Scientist: A glutamate on a helix, next to an exposed strand, marks this site on the AsnC/Lrp ligand binding domain-containing transcription regulator from candidate division MSBL1. The binder is a nanobody, and residues are numbered sequentially along each chain, not by an antibody scheme.

The target sequence is: MLAEALILVIADVGSMRNVFEEIESLPMMREASMLAGFYDIMAIGESDKWSEIMDTLIEKIRSIEGVKETTTHIFIE

The starting nanobody is: DVQLVESGGGLVQPGGSLRLSCAASGFISRIRKMGWFRQAPGKEREFIGSINGRDGSTFYAVSEKGRFTISRDNSKNTLYLQMNSLRPEDTAVYYCAAMIRRGYFSRWYWGQGTLVTVSS

Folding the sequences together gives this model.
Amino acid sequence: MLAEALILVIADVGSMRNVFEEIESLPMMREASMLAGFYDIMAIGESDKWSEIMDTLIEKIRSIEGVKETTTHIFIE
Amino acid sequence: DVQLVESGGGLVQPGGSLRLSCAASGFISRIRKMGWFRQAPGKEREFIGSINGRDGSTFYAVSEKGRFTISRDNSKNTLYLQMNSLRPEDTAVYYCAAMIRRGYFSRWYWGQGTLVTVSS
């Protein structure tokens, strides 16, 4: 069963493009977009295991210089 | 536009090896990473692994068991998948893929695929 998550990211002022470029190149990343509004970046990650998303992907995103906050949403059904 | 053309598929015996190639052409500067997917009959498309377009680092899916190696020829914009110790379960259409940046978003784009059949 394939695990999928939506990750919404807030970046430091002036960091949005750099953060986006780092995110798009991460493993497990299916899709990434820069946004207008409260959140700066949307990403969709997928893996065979939830532990890879929660313990690995999210930690990699949070470690990118310029990331202020991440919020993870799991797709229902 | 970016064009991806896979080659190297065919019939191979269990235990054998096969190397797939993928030639990328067109607006290749938009490619952020490249990778391989496969789809067996009746199954969903499965990620195999990818190579980062900037630093060349590789990542393989958890289900991959060390039998496959992804590499790239930088001078020819060619991606390779080396497959060893092949099993009947590896029978699938293999897709080259590129994550292409289009303005504000990046997503995977797949080629047409090449068939690999592992059978006696």

Colleague: The structures and every rise or fall in binding are computed, and no measurement confirms them. That glutamate is target Glu24. The binder's CDR3 loop reaches it while pairing backbone to backbone with target Ala32 and Met34.

Scientist: What do S106A and R107E do together in CDR3?

Colleague: They are predicted to impair binding. Binder Ser106 hydrogen-bonds to target Glu24, and binder Arg107 rests against target Glu31. The variant has no reliable pose, but removing the hydroxyl and putting an acid beside Glu31 could each contribute.

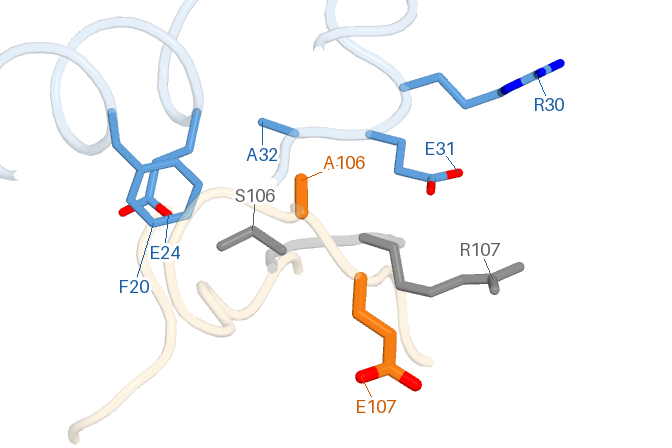
S106A and R107E on the earlier pose near target Glu24 and Glu31, with old side chains gray, new ones orange and target residues blue. Each close-up shows one of several predicted models, with close polar atoms joined by dashes; the text goes by what most predictions agree on, which may be fewer bonds.

Scientist: And S106Y alone?

Colleague: It comes out behind in the prediction, with its placement uncertain. Tyrosine keeps a hydroxyl, but its ring is probably too large where serine fits between target Glu24 and Ala32.

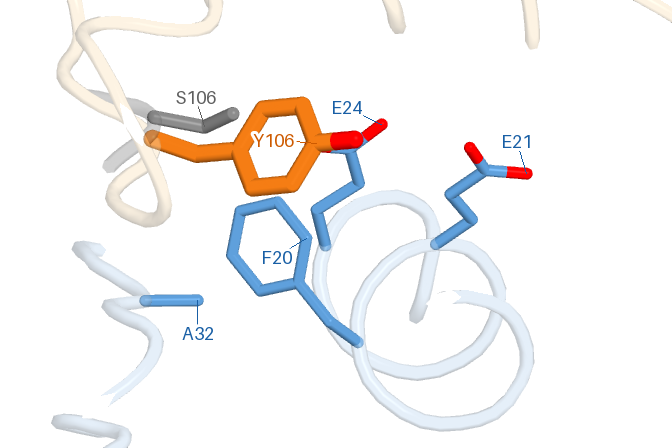
S106Y laid onto the earlier pose beside target Phe20, Glu24 and Ala32.

Scientist: What about R32Y in CDR1 with M99N in CDR3?

Colleague: The calculation disfavors the pair. Binder Arg32 touches target Glu24, while binder Met99 lies against target Glu24, Met29 and Arg30. Losing positive charge or nonpolar packing might matter, though no dependable pose shows which.

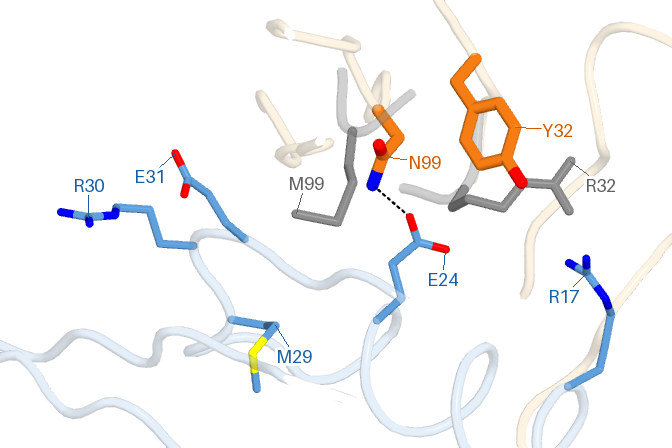
R32Y and M99N near target Glu24, Met29 and Arg30.

Scientist: How does R54N in CDR2 fare with S106H?

Colleague: Predicted affinity decreases. Asparagine cannot keep binder Arg54's salt bridge to target Glu22, and histidine may crowd the serine's space. The new contacts are unresolved, so neither substitution can be singled out.

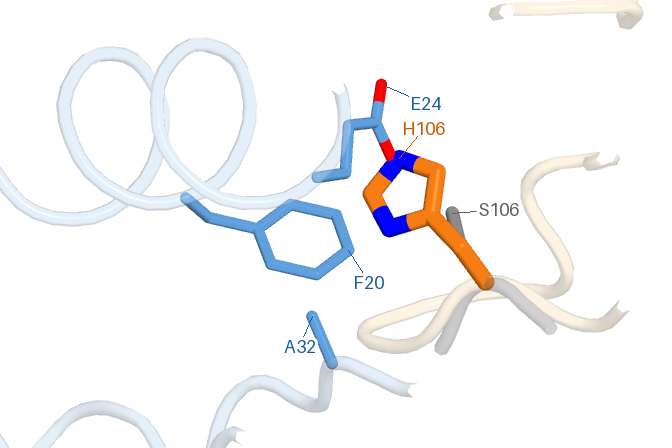
S106H laid onto the earlier pose near target Phe20, Glu24 and Ala32.

Scientist: What happens with R101S in CDR3?

Colleague: It is predicted to destabilize the complex. Binder Arg101 covers target Phe20 and forms salt bridges with Glu21 and Glu24, which apparently outweigh repulsion from target Arg17. Serine lacks the reach and charge, and the variant cannot be placed with confidence.

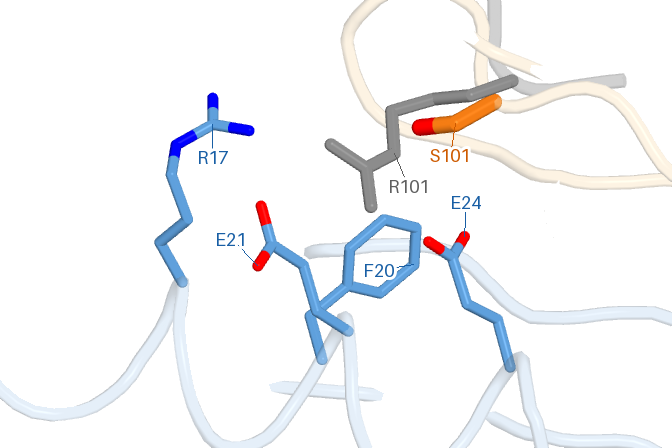
R101S among target Arg17, Phe20, Glu21 and Glu24.

Scientist: And W108K, farther along CDR3?

Colleague: Predicted affinity increases greatly, making this the baseline. Tryptophan hydrogen-bonds to the backbone of target Met29 and leans on Arg30. Lysine bonds to the backbones of target Glu24, Leu26 and Met29, and pairs its own backbone with Arg30. Its amine probably suits the carbonyl oxygens exposed where the helix ends. The pose shifts too, bringing binder Phe37 against target Ser25 and Pro27, and binder Lys33 into a salt bridge with Glu24.

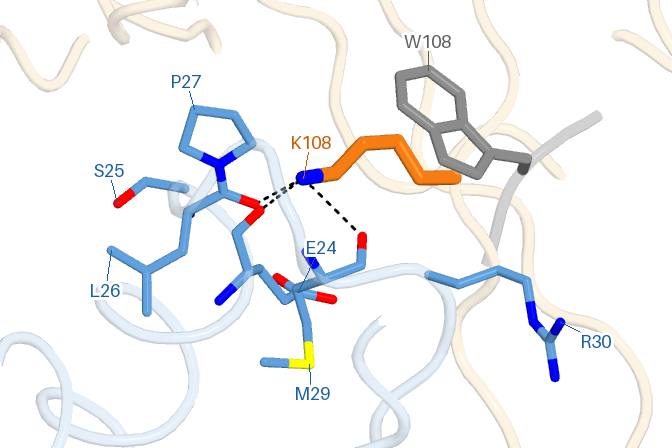
W108K beside target Glu24, Leu26, Met29 and Arg30.

Scientist: From there, what does R107N do?

Colleague: It comes out far behind in the prediction, without a trustworthy pose. In the baseline, binder Arg107 forms a salt bridge with target Glu31, despite sitting near target Arg30. Short, neutral asparagine presumably forfeits that attraction.

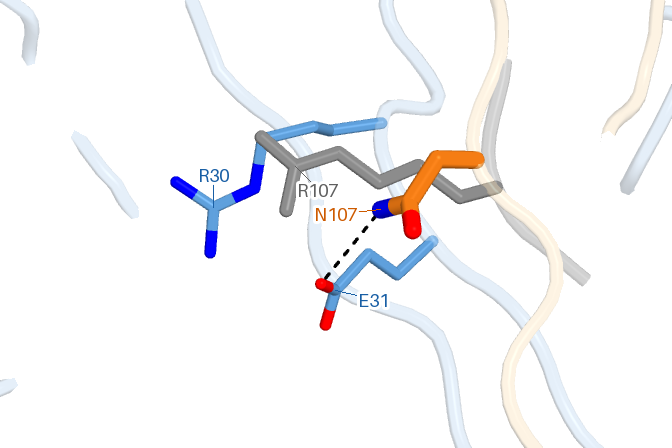
R107N near target Arg30 and Glu31.

Scientist: What about K33W in CDR1 with I100V in CDR3?

Colleague: The calculation strongly favors them, and both enter the baseline. Binder position 33 trades its salt bridge with target Glu24 for a hydrogen bond to that residue's backbone and packing against Ser25 and Pro27. Aromatic rings often sit well on proline. As the pose shifts, binder Arg32 meets target Glu24, and the binder's framework Glu44 meets target Asp48 and Lys49. Neither residue at binder position 100 keeps steady contact, but an indirect contribution remains possible.

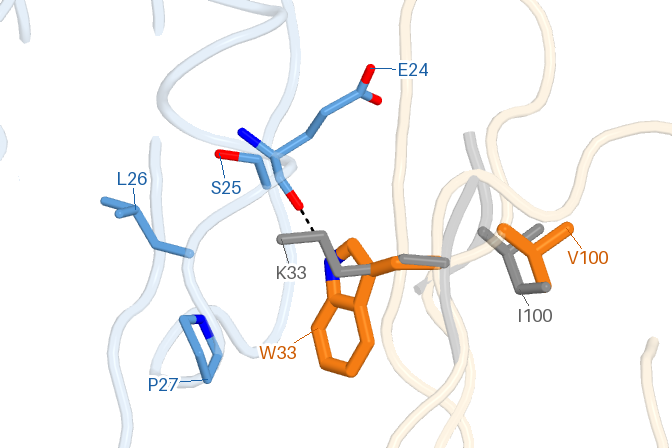
K33W and I100V, with the old binder laid onto the new pose, and target Glu24, Ser25 and Pro27.

Scientist: How about G53T in CDR2, plus Y104V and F105R in CDR3?

Colleague: Together they are predicted to improve binding, and all are carried forward. Binder Val104 keeps tyrosine's backbone bonds to target Ser33 and Met34, along with its packing against Met34. Binder Arg105 touches target Ser33, whereas phenylalanine touches Glu31. Position 53 has no lasting target contact either way. These small differences don't clearly explain the gain.

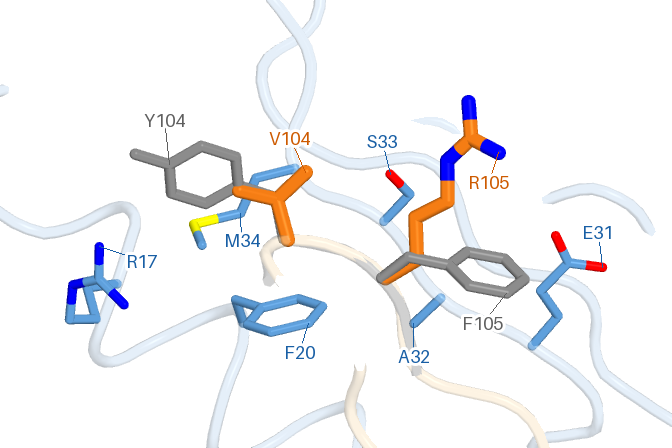
Y104V and F105R along target Glu31, Ser33 and Met34.

Scientist: What follows from R32F with the reversal V104Y?

Colleague: Predicted affinity decreases sharply. Binder Phe32 still touches target Glu24 but cannot form arginine's salt bridge. Binder Tyr104 holds target Met34 but loses the bond to Ser33, and binder Arg101 comes off target Phe20. The lost charge is a plausible cause, though the pair doesn't isolate it.

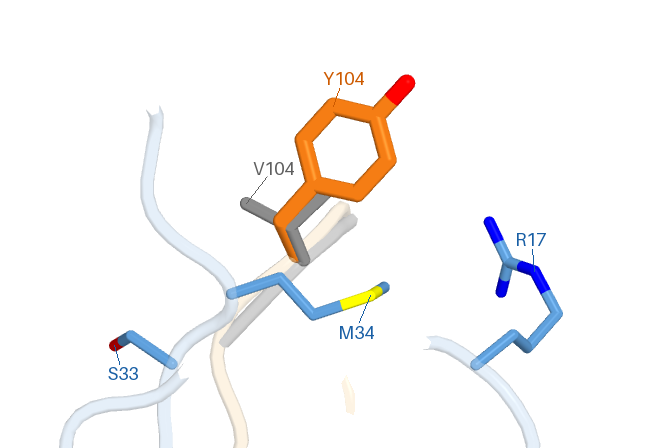
V104Y near target Arg17, Ser33 and Met34.

Scientist: And R32N by itself?

Colleague: That is disfavored by the calculation. A hydrogen bond to target Glu24 replaces the salt bridge and packing, suggesting that a neutral polar group is a poorer partner here than a long, positive side chain.

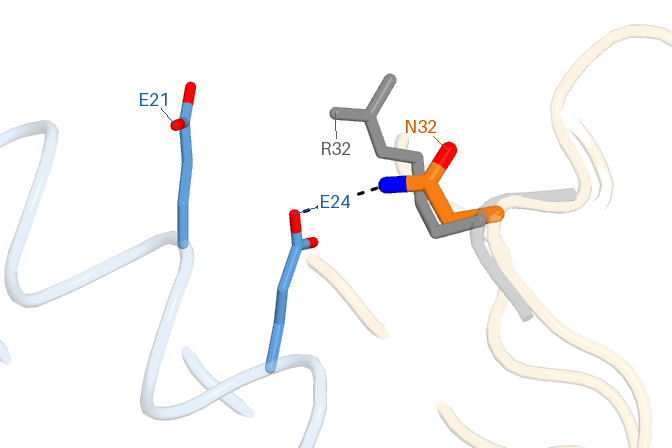
R32N beside target Glu21 and Glu24.

Scientist: What does S106D do?

Colleague: It is predicted to impair binding severely, and no clear pose emerges. Binder Ser106 bonds to target Glu24 and the backbone of Ala32. Aspartate would replace a hydrogen-bond donor with a negative charge that probably repels the glutamate.

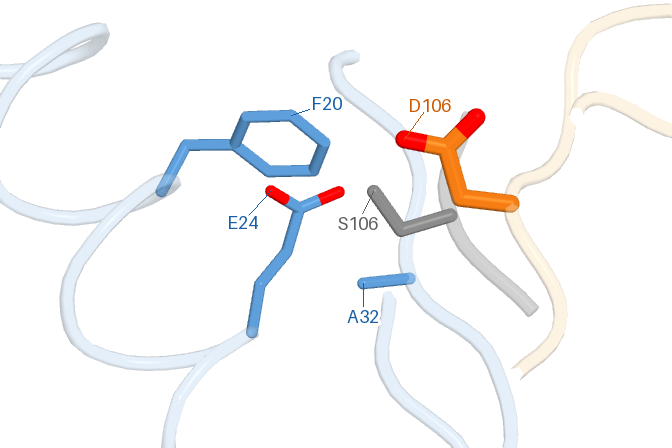
S106D near target Phe20, Glu24 and Ala32.

Scientist: How does K108Q compare?

Colleague: It falls far behind in the prediction. Glutamine keeps the backbone bonds to target Pro27, Met29 and Arg30, but loses the salt bridge that lysine makes with target Glu46 in this baseline. Binder Gln39 also loses its bond to target Asp48. With so much preserved locally, charge looks like the important difference.

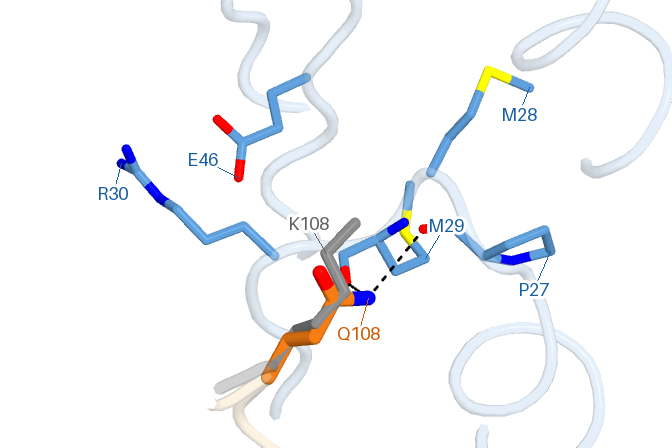
K108Q among target Pro27, Met29, Arg30 and Glu46.

Scientist: And M99W?

Colleague: This substitution is predicted to destabilize the complex greatly. Binder Met99 nestles against target Met29. A bulky, rigid indole may not fit where flexible methionine does, although the variant's geometry is uncertain.

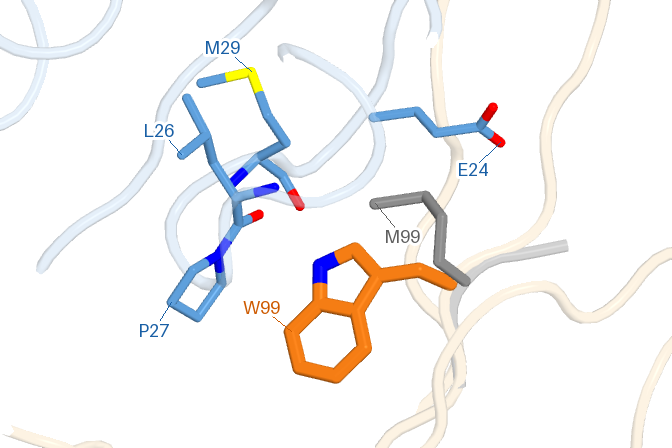
M99W laid onto the earlier pose near target Glu24, Leu26, Pro27 and Met29.

Scientist: What about R32F combined with M99Q?

Colleague: The calculation strongly disfavors it and gives no settled pose. Phenylalanine removes the charge facing target Glu24, and glutamine puts a polar amide by target Met29. Either could be costly.

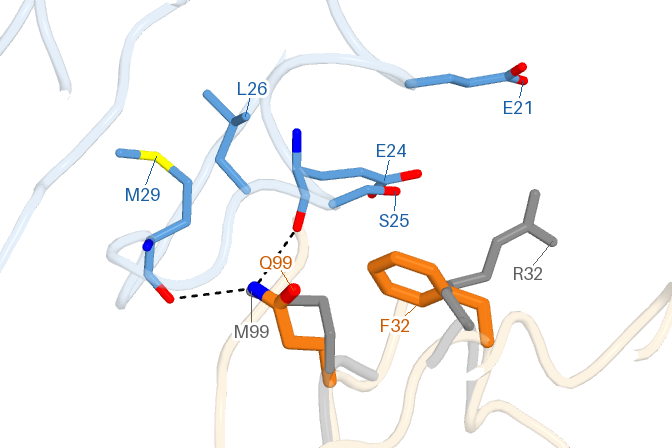
R32F and M99Q near target Glu21, Glu24 and Met29.

Scientist: What does V104F change?

Colleague: Predicted affinity is essentially unchanged, so the baseline keeps valine. Phenylalanine retains the backbone pairing and packing with target Met34, though not the bond to Ser33. This position may depend more on its backbone than on side-chain size.

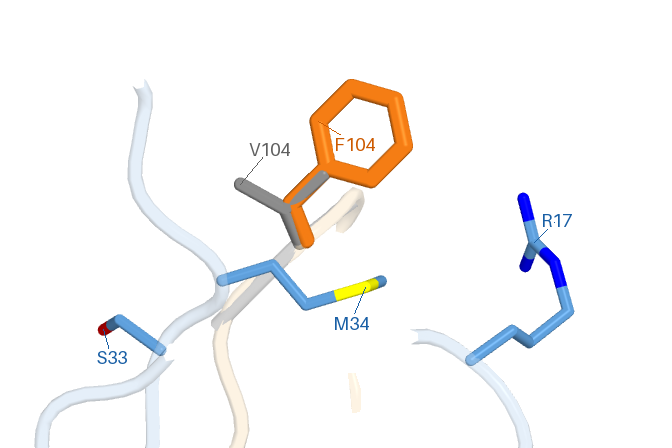
V104F beside target Arg17, Ser33 and Met34.

Scientist: Which design is best overall?

Colleague: The one carrying K33W, G53T, I100V, Y104V, F105R and W108K. It comes out far ahead of the start in the prediction, with a confidently modelled interface.

Its sequence is: DVQLVESGGGLVQPGGSLRLSCAASGFISRIRWMGWFRQAPGKEREFIGSINTRDGSTFYAVSEKGRFTISRDNSKNTLYLQMNSLRPEDTAVYYCAAMVRRGVRSRKYWGQGTLVTVSS

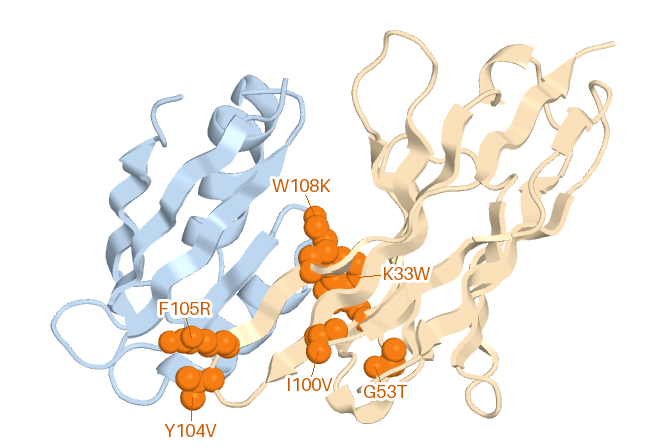
The whole final complex, with the target pale blue, the binder pale orange and side chains that differ from the start as orange spheres.

Scientist: So what does this target want from a binder?

Colleague: The predictions favor long, positive side chains facing its acids: binder Arg32 at target Glu24, Arg101 at target Glu21 and Glu24, and Lys108 at target Glu46 and the nearby loop backbone. They also favor keeping binder Arg107, although its salt bridge is absent from the final model.

Binder positions 104, 106 and 108 pair with the target strand through their backbones. Position 104 accepts valine or phenylalanine, while 106 does best with small, hydrogen-bonding serine. The favored design also surrounds target Pro27 with the aromatic binder residues Trp33, Phe37 and Phe47, and sets flexible Met99 against target Met29. The calculations argue against neutralizing those positive residues, putting bulk or negative charge at 106, or placing tryptophan at 99. Polar amides at 99 also look unpromising, but they appear only alongside other substitutions.